# Shaping a minibinder against a DUF1508 protein

The target is a DUF1508 domain-containing protein from Wenjunlia tyrosinilytica, possibly just one domain of it. The site is a surface of β-strands and adjoining loops, approached by a 76-residue minibinder.

Target: MYMISSDEVPRTRYRIDRLPNGAYQWRLTAQNGRVVAVSATSFAEFDACRDAFAGTRAEAEHLTVAVLHSTVRGGGWVWGARGSQGQLRAVSSRAYERHSTCRAAFERFQVLLSEFDPDSIV

Starting binder: DNNEMRLYTATMKAKNGKTYTATVIIDGKQQPAIVQEEGSDDTETAAAEMVSDKKAKVTAEIDGLINSVIVDLSKQ

The site mixes nonpolar side chains, such as the target's L68, V78, L88 and V91, with arginines, including R82 and R94. Every structure and binding effect here is computed, not measured. Each step is compared with the working design, the best so far, which changes only when a variant improves on it.

## 1. Positions 27 and 41

D to L at position 27, with D to N at position 41, is predicted to be severely damaging. The aspartates form salt bridges with target R82 and R94, respectively. The leucine still touches R82, but the asparagine has no lasting contact and the binder shifts. Lost charge pairing is the likely cause, though the mutations cannot be separated.

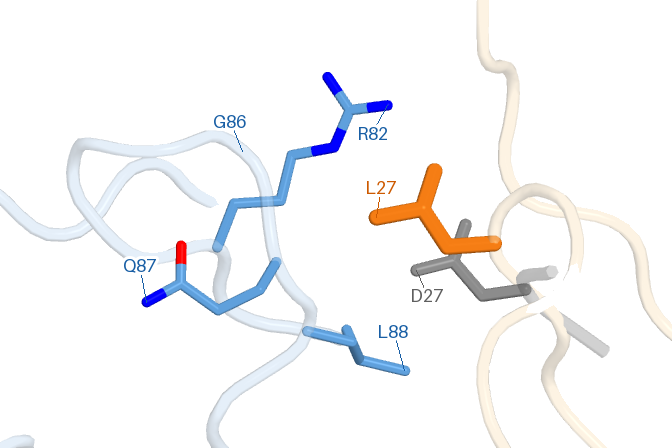
D to L at position 27, with the old side chain gray, the new one orange, and target R82, G86, Q87 and L88 blue. The close-ups each come from a single predicted structure, whose polar contacts are dashed; a bond that most other predictions lack is treated as absent in the text.

## 2. Position 9

T to K at position 9 is predicted to be damaging. Threonine rests against target V72, whereas lysine lies along S70 and G75. Binder I34 also loses target V78 and R94, suggesting that the disturbance spreads beyond this loop.

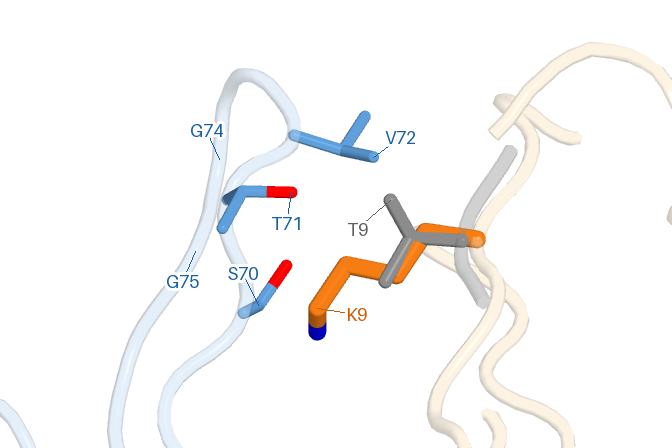
T to K at position 9, near target S70, V72 and G75.

## 3. Position 36

The prediction for Q to N at position 36 is that it is tolerated. The shorter amide stays against target R94 and moves its backbone hydrogen bond from target A95 to S93, apparently an even trade.

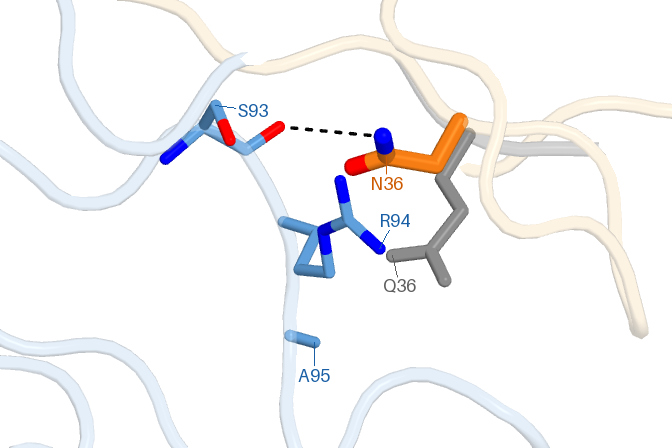
Q to N at position 36, beside target S93, R94 and A95.

## 4. Position 45

T to S at position 45 is predicted to be neutral. Dropping the methyl group gives up packing with target L19, but the serine hydrogen-bonds to target R27, which may compensate.

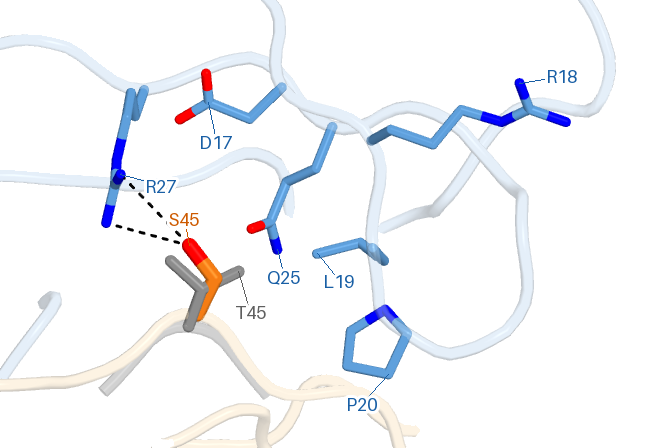
T to S at position 45, near target L19 and R27.

## 5. Position 32

P to A at position 32 is expected to be tolerated. Alanine keeps proline's contacts with target A40 and V91 but falls short of L88, so the ring itself seems dispensable.

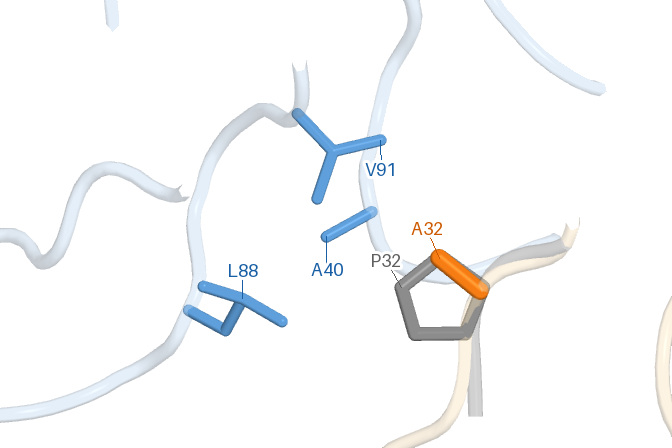
P to A at position 32, with target A40, L88 and V91.

## 6. Position 7

L to T at position 7 is also predicted to be tolerated. Leucine, in the binder's first strand, spans target L68, H69, S70 and V78, while threonine keeps only L68. That broad coverage appears to be optional.

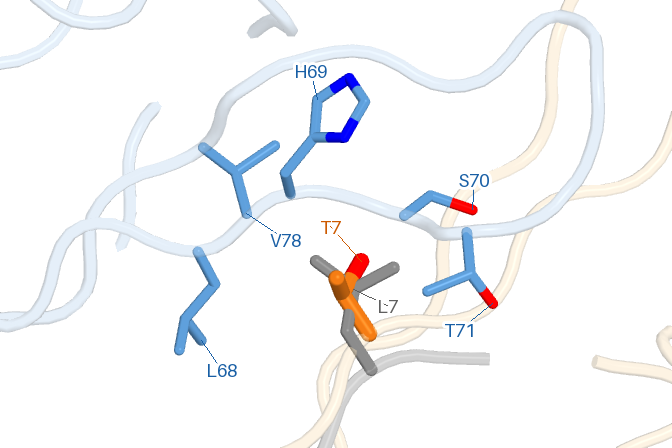
L to T at position 7, facing target L68, H69, S70 and V78.

## 7. Positions 7 and 60

Pairing L to Y at position 7 with A to V at position 60 is predicted to be heavily damaging. Tyrosine reaches the same target residues as leucine, and valine, like alanine, only grazes target P20. Binder I34, however, loses target V78, S93 and R94. Added bulk may lever it away, but either mutation could be responsible.

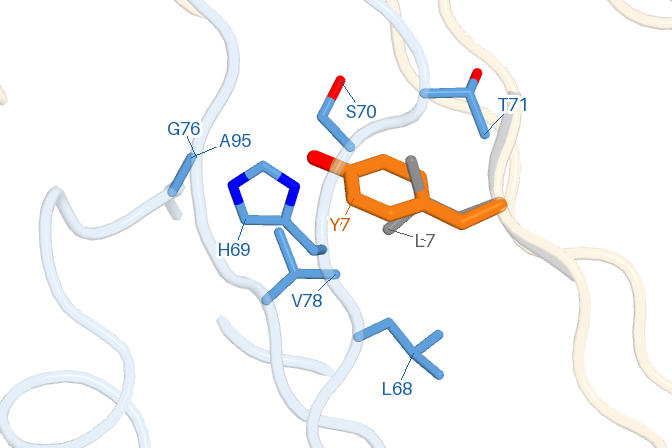
L to Y at position 7, against target L68, H69, S70 and V78.

## 8. Position 7

For L to N at position 7, the predicted effect is damaging. Asparagine hydrogen-bonds to the backbone of target L68 and S70 but stops packing against L68, the contact threonine kept. The new bonds probably do not repay burying an amide beside nonpolar side chains.

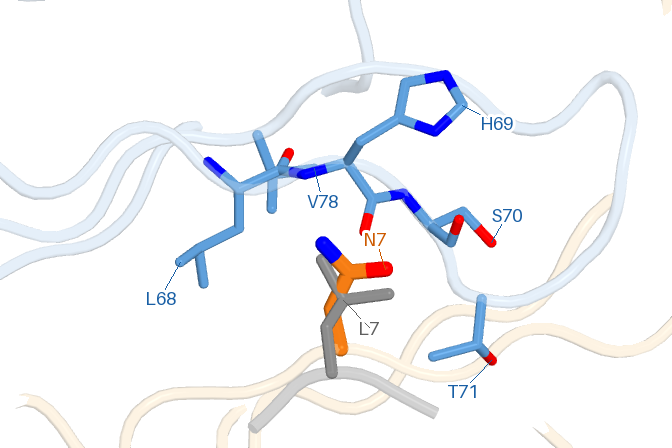
L to N at position 7, next to target L68, S70 and V78.

## 9. Positions 4 and 9

E to W at position 4 and T to Q at position 9 are together predicted to be damaging. Neither residue at position 4 holds on to the target. Glutamine hydrogen-bonds to target S70 and the G75 backbone but leaves V72. That exchange may be unfavorable, or the cost may lie with the tryptophan.

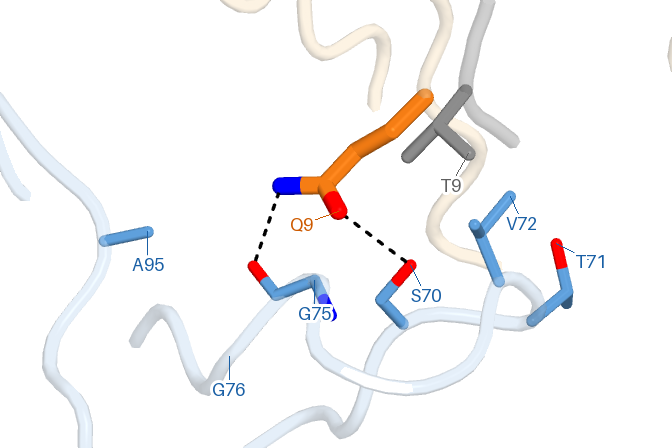
T to Q at position 9, near target S70, V72 and G75.

## 10. Positions 1 and 49

D to S at position 1, with E to D at position 49, is predicted to be advantageous. Position 1 gives up only a glancing contact with target V65. Where glutamate had no stable partner, the shorter aspartate sits against target N21 and hydrogen-bonds to it. This plausibly explains the gain, which comes despite binder T9 losing target V72, but neither mutation is tested alone. Both enter the working design.

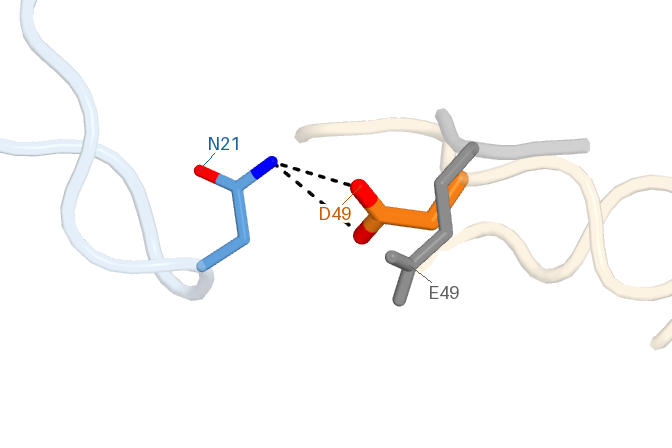
E to D at position 49, beside target N21.

## 11. Positions 25 and 49

Combining I to D at position 25 with D to R at position 49 is predicted to be severely damaging, and no reliable binding arrangement emerges. The isoleucine had lain against target V78 and V91, an unwelcoming place for a charge. The aspartate that bonded to target N21 is also gone, so both changes are suspects.

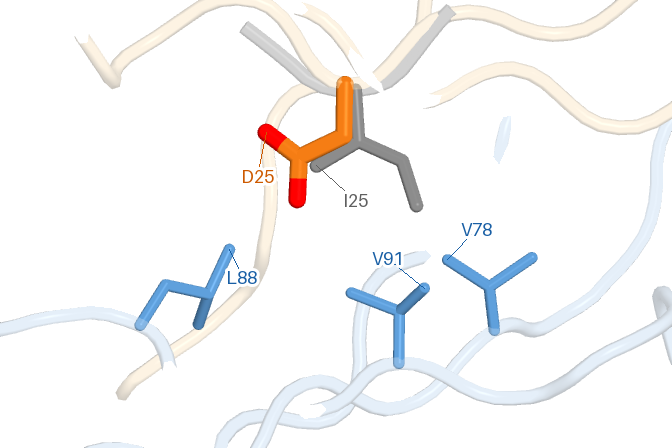
I to D at position 25, overlaid on the earlier design's pose, with target V78, L88 and V91.

## 12. Position 59

On its own, T to L at position 59 is predicted to be severely damaging, leaving the binder's placement uncertain. Threonine's only target partner is P20, and so modest a contact does not explain the result. Leucine might crowd that loop or unsettle the binder's own strand.

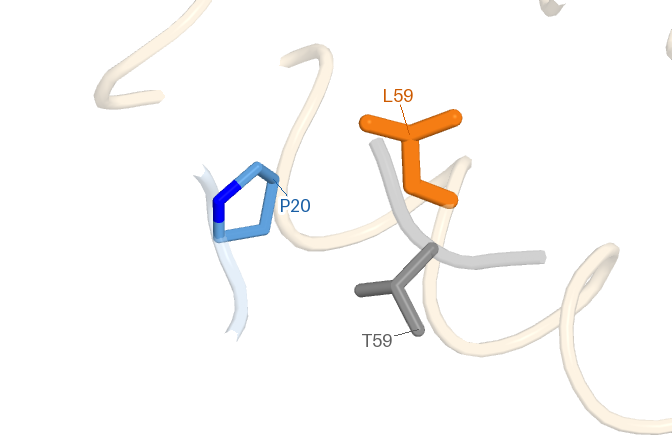
T to L at position 59, overlaid on the earlier design's pose, beside target P20.

## 13. Positions 30 and 47

Q to Y at position 30, alongside A to L at position 47, is predicted to be damaging. Tyrosine replaces hydrogen bonds to target T41 and the L88 backbone with simple packing. Leucine adds target P20 to alanine's contacts with L19 and N21, while binder D49 loses N21. The pair seems to trade polar bonds for less useful bulk.

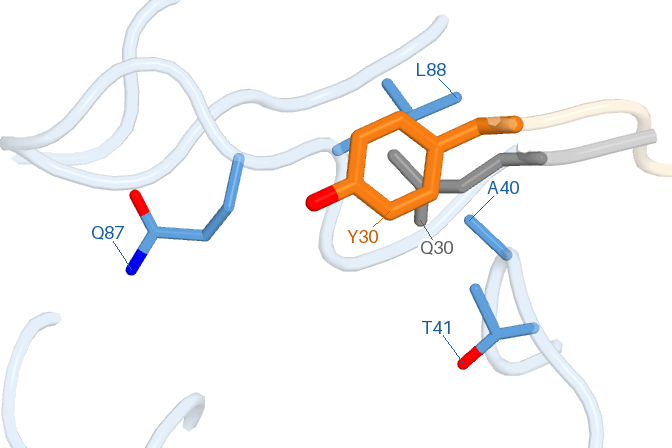
Q to Y at position 30, among target T41, Q87 and L88.

## 14. Positions 1 and 25

S to G at position 1 plus I to K at position 25 is expected to be very damaging, with no trustworthy model of the complex. The serine has no persistent target contact, so suspicion falls on the lysine. As in step 11, a charge replaces the isoleucine facing target V78 and V91, though again with a second mutation present.

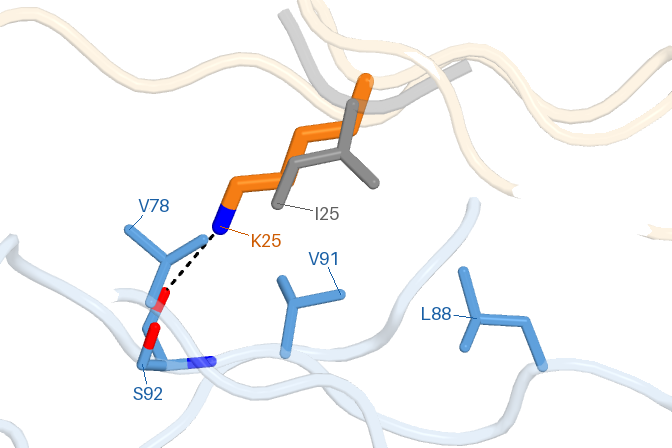
I to K at position 25, near target V78, L88 and V91.

## 15. Position 32

P to V at position 32 is predicted to be advantageous. Both side chains touch target A40 and V91, so the partners alone do not explain it. Valine suits a β-strand and may fill this space better than proline or alanine. Binder T9 also regains target V72, while binder T45 loses target L19. The valine joins the working design.

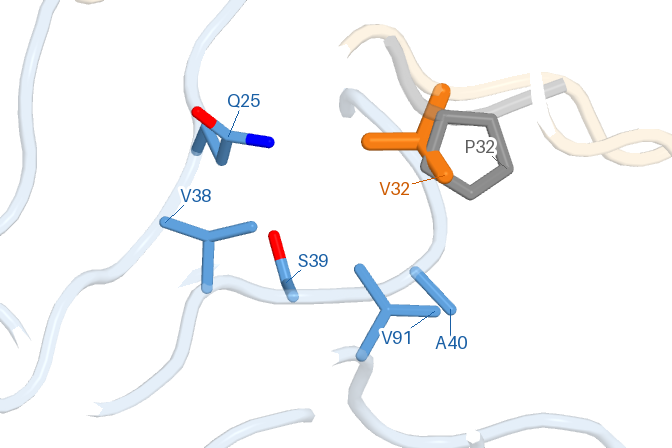
P to V at position 32, by target V38, A40 and V91.

## 16. Positions 9 and 27

Together, T to R at position 9 and D to Y at position 27 are predicted to be damaging. Threonine now hydrogen-bonds to target S70 and touches V72, but arginine reaches only G75. Tyrosine lies against target R82, Q87 and L88 and bonds to the G86 backbone, yet cannot form the R82 salt bridge. Either loss could matter.

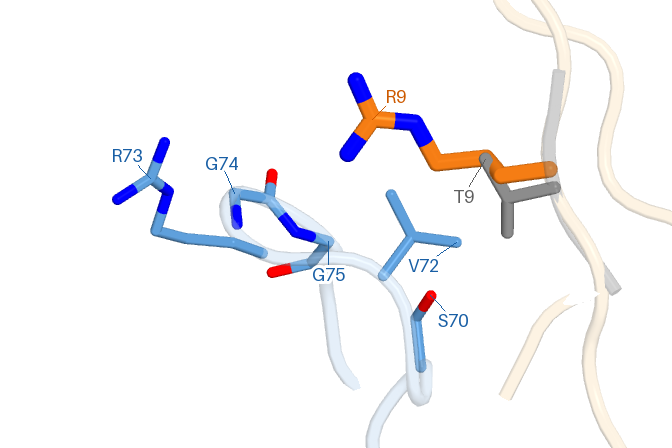
T to R at position 9, near target S70, V72 and G75.

## 17. Position 65

L to E at position 65 is predicted to be neutral. Neither side chain engages the target consistently, which probably explains why the added charge passes unnoticed.

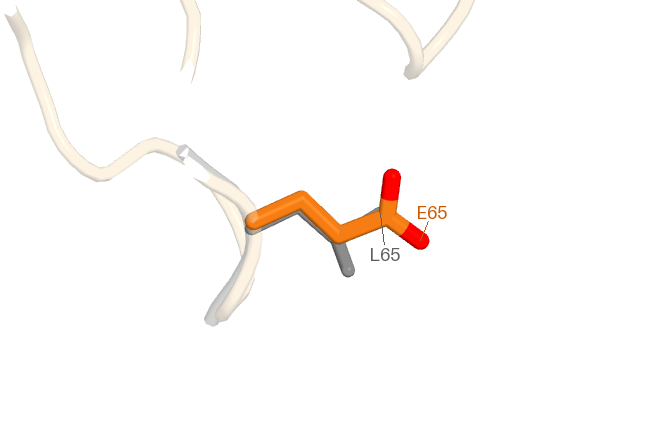
L to E at position 65, with no target residue close enough to draw.

## 18. Positions 9 and 31

T to Q at position 9, this time with Q to L at position 31, is predicted to be tolerated. The new glutamine keeps target V72 and the S70 hydrogen bond, and adds a bond to the G75 backbone. Position 31 only brushes the target either way. Keeping V72 may be what distinguishes this from step 9, but the accompanying mutation and working design also differ.

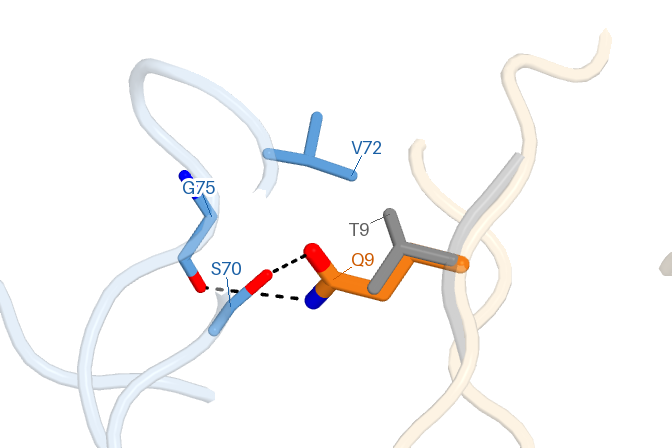
T to Q at position 9, with target S70, V72 and G75.

## 19. Positions 49 and 76

The predicted effect of D to R at position 49 with Q to L at position 76 is damaging. Arginine abandons target N21, and leucine merely skims target V72, against which glutamine rested. This fits a useful role for the aspartate without isolating it.

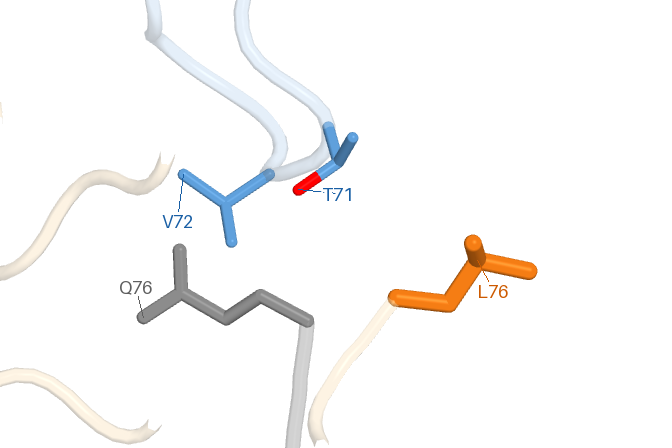
Q to L at position 76, near target T71 and V72.

## What the predictions favor

The best design carries D to S at position 1, E to D at position 49 and P to V at position 32. It is predicted to bind far better than the start, with a confidently modelled interface.

Final binder: SNNEMRLYTATMKAKNGKTYTATVIIDGKQQVAIVQEEGSDDTETAAADMVSDKKAKVTAEIDGLINSVIVDLSKQ

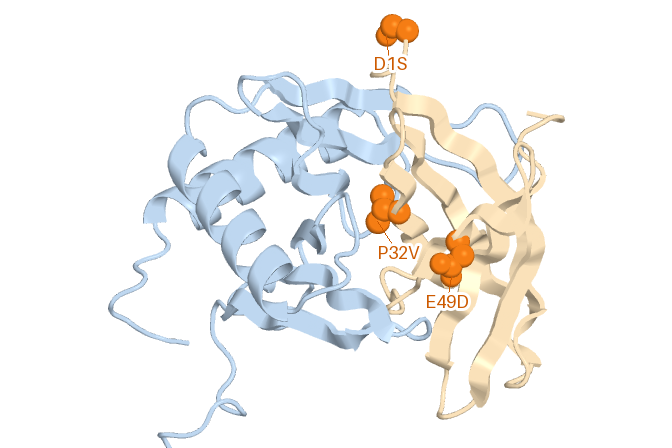
The final complex, with the target pale blue, the binder pale orange, and side chains that differ from the start as orange spheres.

The predictions favor a nonpolar center of moderately sized side chains. Binder I25 and V32 meet target V91, and leucine or threonine at position 7 meets target L68. Binder M5 and I34 extend this surface, though neither is varied.

Around it, they favor binder aspartates at 27 and 41 for target R82 and R94, and at 49 for target N21, along with the hydrogen bonds of binder Q30. That evidence comes from paired mutations. Threonine suits position 9, near target S70 and V72, where glutamine can also serve. Position 36 accepts either amide, and position 45 either small hydroxyl side chain.

The clearest things to avoid are leucine at position 59, asparagine at 7 and lysine at 9. The paired steps also argue against charge at 25, tyrosine at 7, and bulk that costs the interface its salt bridges or hydrogen bonds.